User: How does this starting nanobody sit on its target, a DM13 domain-containing protein from Micrococcaceae?

Target: MSATMQGTFQSLADATTGTATLEVNESGAVLQLEDMSTGPGKDLRVMLSPGTLAARAGGELEVSSTKMIEIGPFRAGATQRFVMDSQMWTAMEEPVRSVLIYDYSAKNTRGAAALSDQK

Starting nanobody: QVQLVESGGGSVQAGGSLRLSCAASGRTSSISQMAWFRQAPGKERENVAVISFVWDRTYYAESVKGRFTISRDNAKNTVYLQMNSLKPEDTAVYYCAAIADVDFITFSAQFLDYWGQGTQVTVSS

Computed backbone of the complex, before any changes:
Amino acid sequence: MSATMQGTFQSLADATTGTATLEVNESGAVLQLEDMSTGPGKDLRVMLSPGTLAARAGGELEVSSTKMIEIGPFRAGATQRFVMDSQMWTAMEEPVRSVLIYDYSAKNTRGAAALSDQK
Amino acid sequence: QVQLVESGGGSVQAGGSLRLSCAASGRTSSISQMAWFRQAPGKERENVAVISFVWDRTYYAESVKGRFTISRDNAKNTVYLQMNSLKPEDTAVYYCAAIADVDFITFSAQFLDYWGQGTQVTVSS
């Protein structure tokens, strides 16, 4: 049996657009990013996080957890897929709740997609 | 500052075993993750295994899964790489690396702050 989660990217530190679809099964997981765009950068990585998106005082969105695991380099464009075996998929202590575009150079998250179950 | 020193490298016949050690010294309480990387001649440095101190989790590259085990001795700030069923393609310089003061796991060499000098592992057929 498999489960599918989806989310749309919200901008955090930089304008970031696109969608994420995460399919989970007994063998691991596949993350698919579609129609992704963000500002230029050389050290952008796709991360998984147990955090959710929440507003802070002042109205800015942020990810509710600093925990994340790198799954691969980010590339803007129509489609990018990340295949994770069960070892990588289960490395997280908590359930995955978001996908982040992390900028190692700036040490911040450019954008994040909160994942929700699909029916 | 963190200093990392590898030991345990050497030559072994295919099918044999070696155990590498990485001793950390200095400001070791801030280390979030330690990892082993290797570089074969003419190739890019690649991740072999990761141990996260913050997440208490390990990860292995597919090419070594089931054969290599990363572990730690908390009391001595030492991380080990037990390498079993060695193959000629495991021949490389093995490096210990670390990153401090983060709450994430990375597999990218360019983001690790501290590196040892490397230890040679040679596996003959």
């Amino acid at each position: 049996m498999s489960a599918t989660m989806q989310g749309t990217f919200q901008s955090l530190a930089d304008a970031t657009t696109g969608t994420a679809t995460l399919e989970v099964n007994e063998s691991g997981a596949v993350l698919q990013l579609e129609d992704m765009s963000t500002g230029p950068g050389k050290d952008l990585r796709v991360m998984l996080s147990p955090g959710t998106l929440a507003a802070r005082a002042g109205g800015e969105l942020e990810v509710s957890s600093t925990k994340m695991i790198e799954i691969g380099p980010f590339r803007a464009g129509a489609t990018q897929r990340f295949v994770m075996d069960s070892q990588m998929w289960t490395a997280m202590e908590e359930p995955v709740r978001s996908v982040l575009i992390y900028d190692y150079s700036a040490k911040n998250t450019r954008g994040a997609a909160a994942l929700s179950d699909q029916k | 500052q963190v200093q990392l020193v590898e030991s345990g490298g050497g030559s072994v016949q295919a099918g044999g075993s070696l155990r590498l050690s990485c001793a950390a010294s200095g400001r070791t309480s801030s280390i979030s993750q330690m990892a082993w990387f290797r570089q074969a001649p003419g190739k890019e440095r690649e991740n072999v295994a990761v141990i996260s101190f913050v997440w208490d989790r390990t990860y292995y590259a597919e090419s070594v899964k089931g054969r290599f085990t990363i572990s730690r001795d908390n009391a001595k700030n030492t991380v080990y790489l037990q390498m079993n069923s060695l193959k000629p393609e495991d021949t490389a310089v093995y490096y210990c690396a670390a990153i401090a003061d983060v709450d994430f796991i990375t597999f990218s060499a360019q983001f690790l702050d501290y590196w040892g000098q490397g230890t040679q592992v040679t596996v003959s057929s």

Expert: Its CDR3 runs along the target's Met68 to Glu70, pairing backbone to backbone, and reaches across to Arg45 and Tyr104. From CDR2, Trp55 rests against the target's Lys67, Met68 and Met92, while Tyr59 lies on the helical residues Gln87 and Met88. Numbering is sequential along each chain, not an antibody scheme. All structures and binding changes here come from a model's predictions, not from measurements.

User: What does the nanobody mutation p.Ser108Glu do?

Expert: Computed binding goes down sharply. Ser108, in CDR3, hydrogen-bonds to the target's Arg45 and Glu70, whereas the variant cannot be placed reliably. Glutamate might suit the arginine, but it probably brings a negative charge too near Glu70.

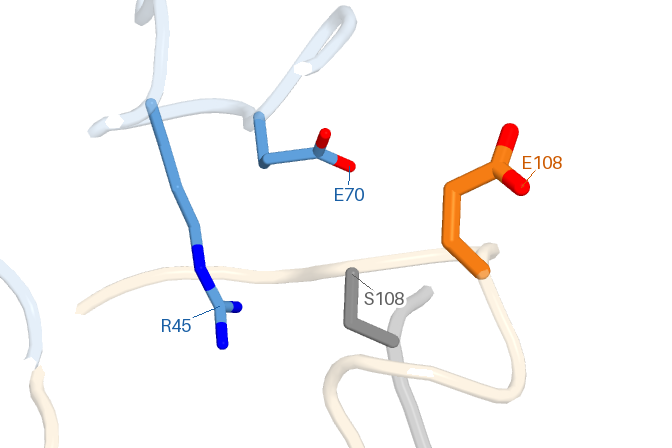
The p.Ser108Glu site beside target Arg45 and Glu70, with the old side chain gray, the new one orange and target residues blue. Here and below, any dashes link polar atoms that lie close in one sampled model; the discussion ignores those that don't recur across predictions.

User: What about p.Trp55Phe, p.Phe104Tyr and p.Thr106Val together?

Expert: They are predicted to weaken binding greatly. Besides Trp55's packing, they alter Phe104, which touches target Met68 and Tyr104, and Thr106, which hydrogen-bonds to target Glu70 and Tyr104. No dependable complex emerges, and this trial cannot single out a cause.

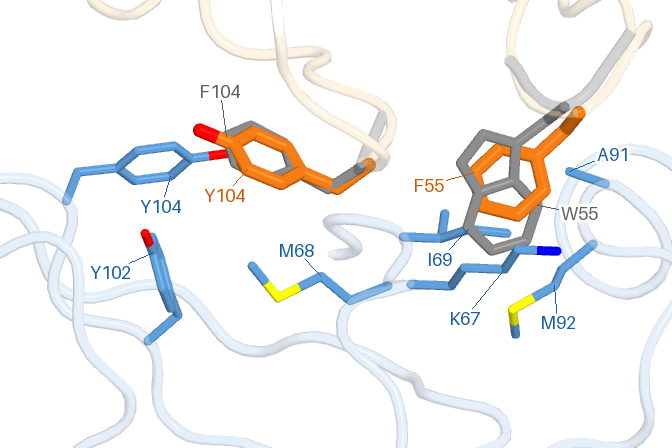
Mutations p.Trp55Phe and p.Phe104Tyr, with target Lys67, Met68, Met92 and Tyr104 among the residues drawn.

User: And p.Phe111Asn?

Expert: Predicted binding is reduced. Phe111 in CDR3 lies against target Asp43, Arg45 and Tyr104. Asparagine keeps Arg45 and hydrogen-bonds to Glu70, but leaves Asp43 and Tyr104, and the nanobody's Asp103 loses its hydrogen bond to target Thr66. The new polar contact apparently cannot replace the nonpolar packing.

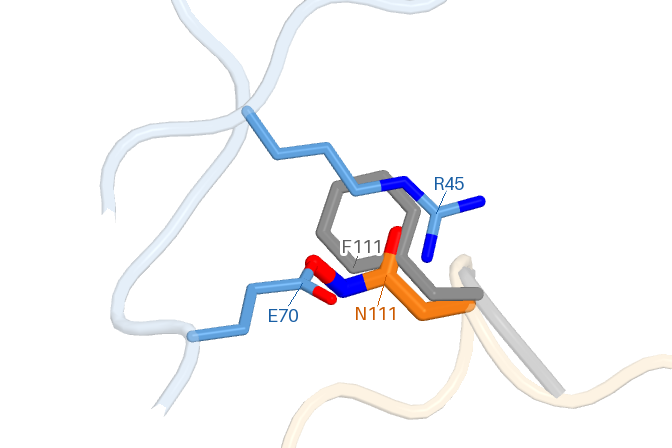
The p.Phe111Asn site near target Arg45 and Glu70, with the old binder laid onto the new pose.

User: How do p.Tyr59Trp, p.Phe107Ile and p.Phe111Trp fare?

Expert: That variant is much less likely to bind, by the model. Tyr59 and Phe107 both contact target Met88, and Phe107 also covers Ile69. Enlarging positions 59 and 111 while shrinking 107 may spoil the fit, but the placement is too uncertain to show where.

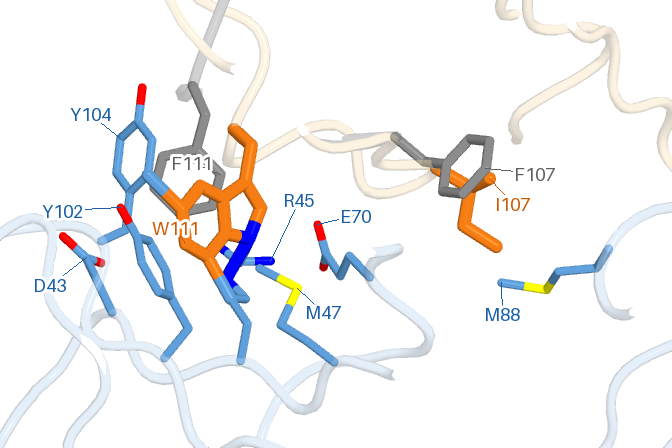
Mutations p.Phe111Trp and p.Phe107Ile, with target Arg45, Glu70, Met88 and Tyr104 among those shown.

User: What happens with p.Ser108Asp?

Expert: Computed binding falls steeply, and the model again finds no trustworthy arrangement to replace serine's hydrogen bonds. Acids of both lengths fare badly, which suggests repulsion from target Glu70, though crowding could contribute. The starting design is still the current lead.

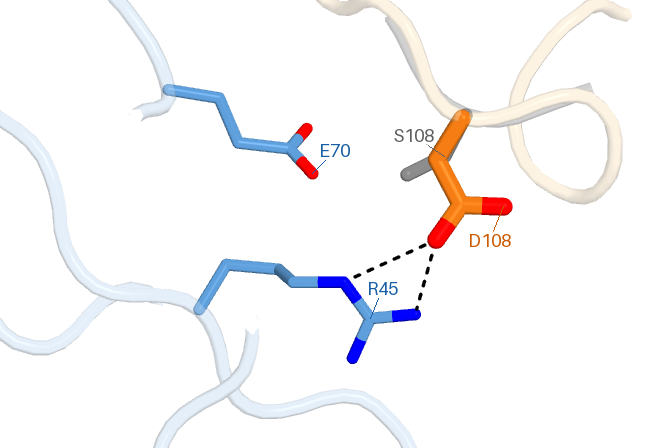
The p.Ser108Asp site with target Arg45 and Glu70.

User: And p.Ile105Met, p.Gln110Glu and p.Phe111Leu, all in CDR3?

Expert: Predicted binding is improved, and this becomes the current lead. Glu110 trades glutamine's hydrogen bond to target Asp43 for a salt bridge with Arg45, a natural charge match. Leu111 sits against target Arg45, Glu70 and Tyr104. Met105 preserves the backbone pairing with Met68 and Glu70, though not isoleucine's contact with Ile69.

Elsewhere, the nanobody's Arg57 and Tyr59 gain hydrogen bonds to the target's Ala91 backbone and Asp85 respectively, while Phe107 loses its backbone bond to Glu70. This trial alone cannot divide the credit.

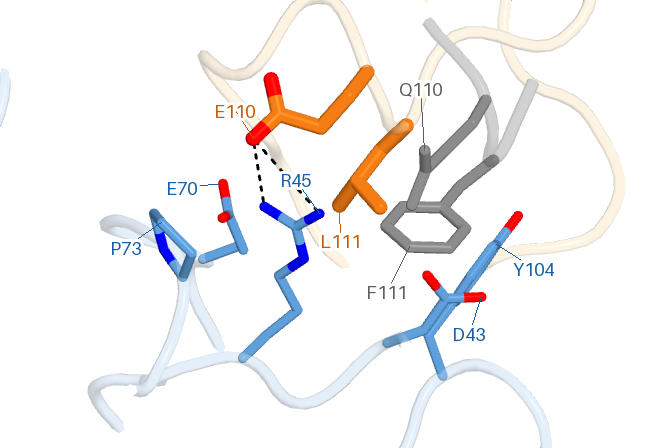
Mutations p.Phe111Leu and p.Gln110Glu near target Asp43, Arg45, Glu70 and Tyr104.

User: On that lead, what do p.Tyr59Glu, p.Asp103Phe and p.Phe107Ser do?

Expert: They are predicted to weaken binding severely, leaving no credible docked structure. Asp103 only grazes target Thr66 and Met68 in the current lead, but the other mutations remove the aromatic rings lying on Met88. Glu59 would also put an acid where tyrosine hydrogen-bonds to target Asp85. Any of these could matter.

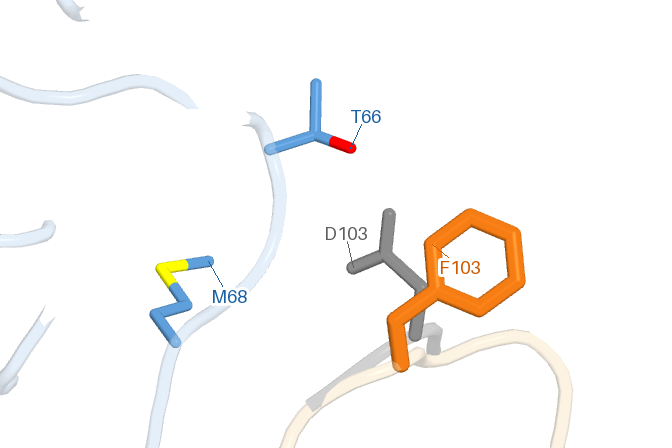
The p.Asp103Phe site near target Thr66 and Met68, with the variant laid onto the earlier design's pose.

User: How about p.Val102Thr, p.Thr106Asn and p.Asp113Phe?

Expert: Computed binding goes down a long way. Asn106 loses threonine's hydrogen bond and close packing with target Glu70. Phe113 gains contact with target Tyr104, which position 102 only brushes before and after. The nanobody also shifts, and Tyr59 loses its bond to target Asp85. Poorer fit at 106 is plausible, but not isolated.

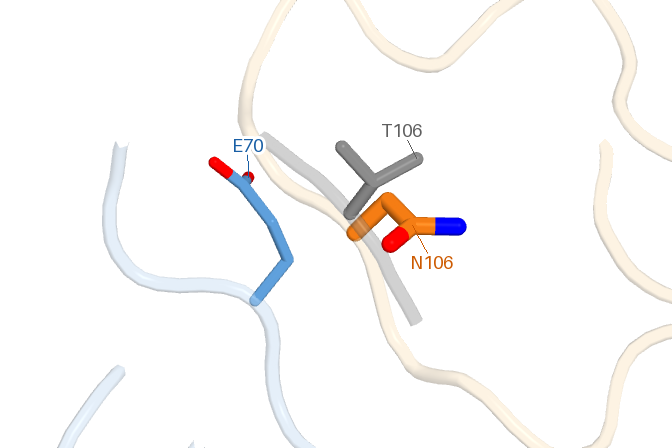
The p.Thr106Asn site beside target Glu70.

User: What does p.Gln33Glu in CDR1 change?

Expert: Predicted binding is essentially unchanged. Neither side chain makes lasting contact with the target, so the added charge seems to have no partner there. The current lead stays.

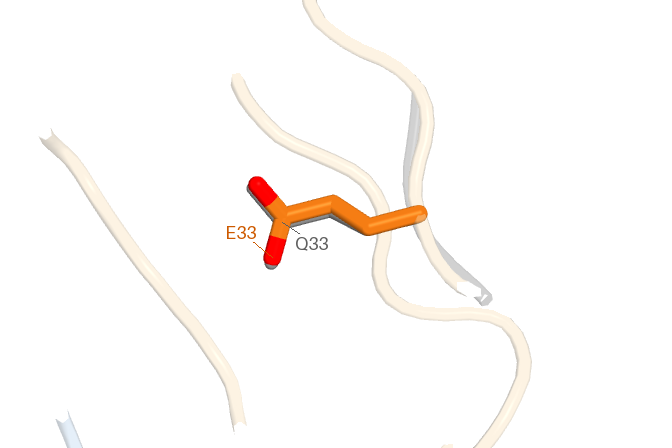
The p.Gln33Glu site, with no target residue near enough to draw.

User: And the reversion p.Leu111Phe?

Expert: It is less likely to bind, by the model. Both side chains touch target Arg45, Glu70 and Tyr104. The nanobody's Phe104 loses contact with Glu70, while Phe107 and Ser108 gain backbone bonds to it, so the contacts do not readily explain the drop. The comparison does favor leucine in this background, perhaps for its shape.

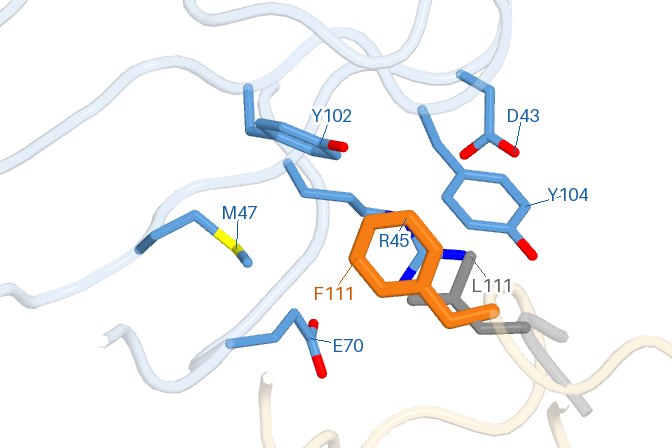
The p.Leu111Phe site, with target Arg45, Glu70 and Tyr104 among the surrounding residues.

User: What about p.Ile99Trp?

Expert: Predicted binding is greatly reduced. Ile99 in CDR3 scarcely reaches target Tyr104. Tryptophan packs against it, but the nanobody's Arg57 loses its hydrogen bond to the target's Ala91 backbone. The bulky ring may disturb how the loop sits, outweighing the added contact.

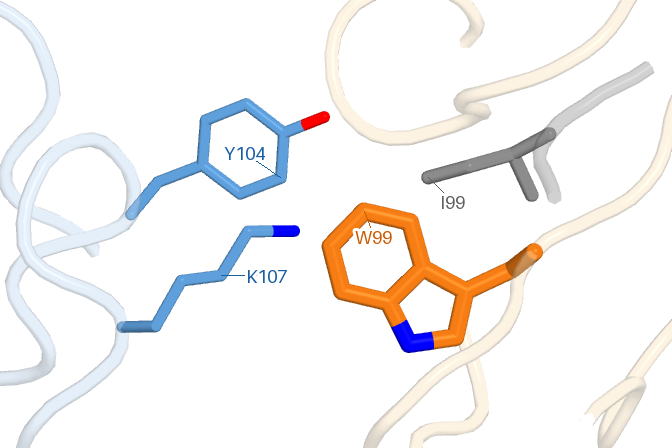
The p.Ile99Trp site near target Tyr104 and Lys107.

User: How does p.Phe107Ile fare alone?

Expert: Computed binding goes down. Phenylalanine spans target Ile69 and Met88, linking the strand to the helix, whereas isoleucine leaves both and only skims Glu70. Being hydrophobic is apparently not enough here without the ring's reach.

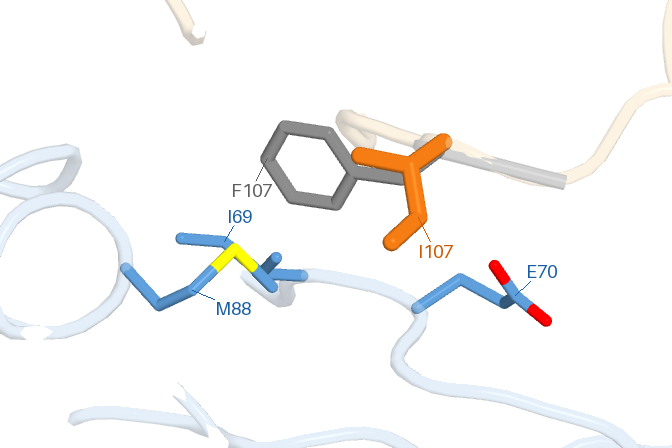
The p.Phe107Ile site with target Ile69, Glu70 and Met88.

User: And p.Thr106Val alone?

Expert: It is predicted to strengthen binding, and joins the current lead. Valine resembles threonine in shape and still packs against target Glu70, although it cannot form the side-chain hydrogen bond. The nanobody's Asp103 gains backbone pairing with target Met68 and contact with Lys67, while Arg57 and Tyr59 lose their bonds to Ala91 and Asp85.

Shape seems to matter more here than the hydroxyl, and valine's liking for extended backbones may help. This mutation was also in the earlier unfavorable trio, so that result may reflect its companions or the older background.

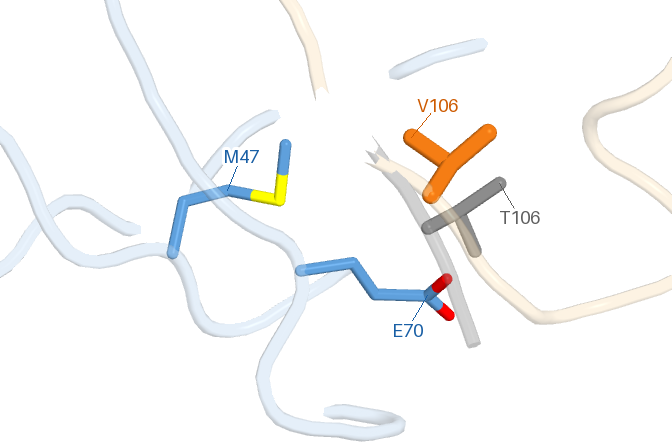
The p.Thr106Val site near target Met47 and Glu70.

User: What does p.Val102Thr do by itself?

Expert: Computed binding goes up, so it too is carried forward. Neither residue touches the target consistently. The nanobody's Phe104 gains contact with target Tyr104, while Ile99 loses it and Met105 leaves target Ile69. An indirect effect on CDR3's shape is possible, but the contacts offer no clear explanation.

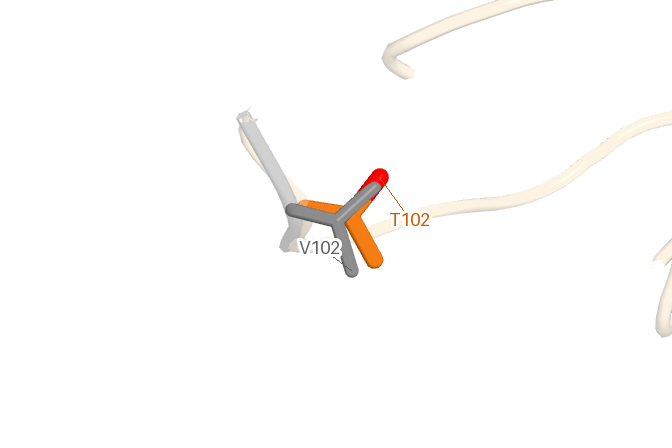
The p.Val102Thr site, with no target residue within drawing range.

User: What about p.Ile99Ser, p.Phe107Leu and p.Leu111Val?

Expert: Together they make the nanobody far less likely to bind, by the model. Leu107 keeps a backbone bond to target Glu70 but gives up the packing on Ile69, Glu70 and Met88. Val111 still touches target Tyr104 but no longer Arg45 or Glu70, and Ser99 loses a marginal contact with Tyr104. The smaller side chains probably leave the interface underfilled, though their shares cannot be separated.

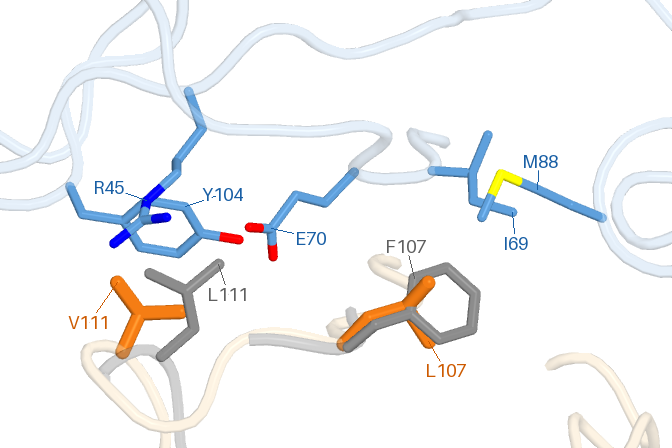
Mutations p.Leu111Val and p.Phe107Leu with target Arg45, Ile69, Glu70, Met88 and Tyr104.

User: And p.Trp55Leu, p.Asp101Gly and p.Leu111Phe?

Expert: Predicted binding drops heavily, with no convincing placement on the target. In the current lead, Trp55 covers target Lys67, Met68, Ile69, Ala91 and Met92, a patch leucine probably cannot fill. Asp101 has no stable target contact, but glycine could loosen CDR3, and Phe111 was already unfavorable in an earlier lead. The cause is not isolated.

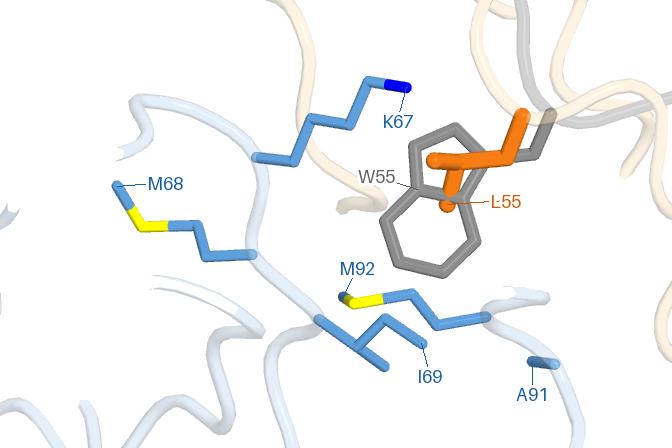
The p.Trp55Leu site with target Lys67, Met68, Ile69, Ala91 and Met92.

User: Which design comes out best overall?

Expert: The one carrying p.Val102Thr, p.Ile105Met, p.Thr106Val, p.Gln110Glu and p.Phe111Leu. Its predicted binding is far better than the start's, and the model is confident about its interface.

Final nanobody: QVQLVESGGGSVQAGGSLRLSCAASGRTSSISQMAWFRQAPGKERENVAVISFVWDRTYYAESVKGRFTISRDNAKNTVYLQMNSLKPEDTAVYYCAAIADTDFMVFSAELLDYWGQGTQVTVSS

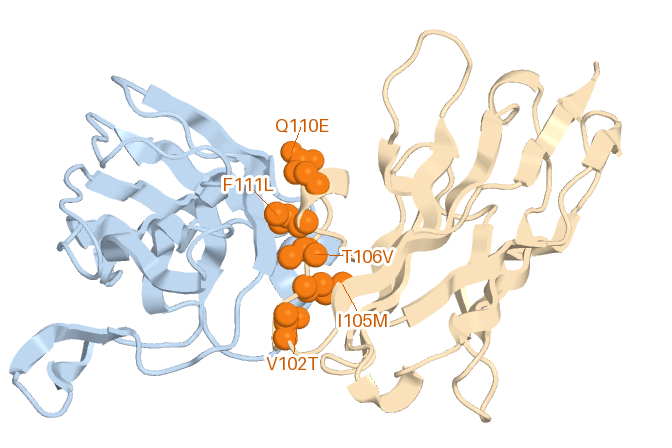
The whole final complex, with the target pale blue, the binder pale orange and side chains that differ from the start as orange spheres.

User: So what does this target want from a binder?

Expert: The predictions favor a CDR3 whose backbone pairs with target Met68 and Glu70 through positions 103 and 105, flanked by well-fitted nonpolar side chains. On one side, Phe107 reaches target Ile69 and Met88, beside Trp55 and Tyr59 covering the helix and neighboring loops. Phe107 has direct support, while Trp55 and Tyr59 were changed only in combinations. On the other side, Phe104 lies against target Met47, Met68, Tyr102 and Tyr104, and leucine at 111 fits against Arg45, Glu70 and Tyr104.

Near target Glu70, the model prefers valine at 106 and a small, neutral serine at 108. An acid appears to suit 110, where it pairs with target Arg45, though that mutation was never isolated. Threonine at 102 seems to help indirectly.

The predictions argue against acids at 108, tryptophan at 99, smaller side chains at 107, and asparagine or a return to phenylalanine at 111.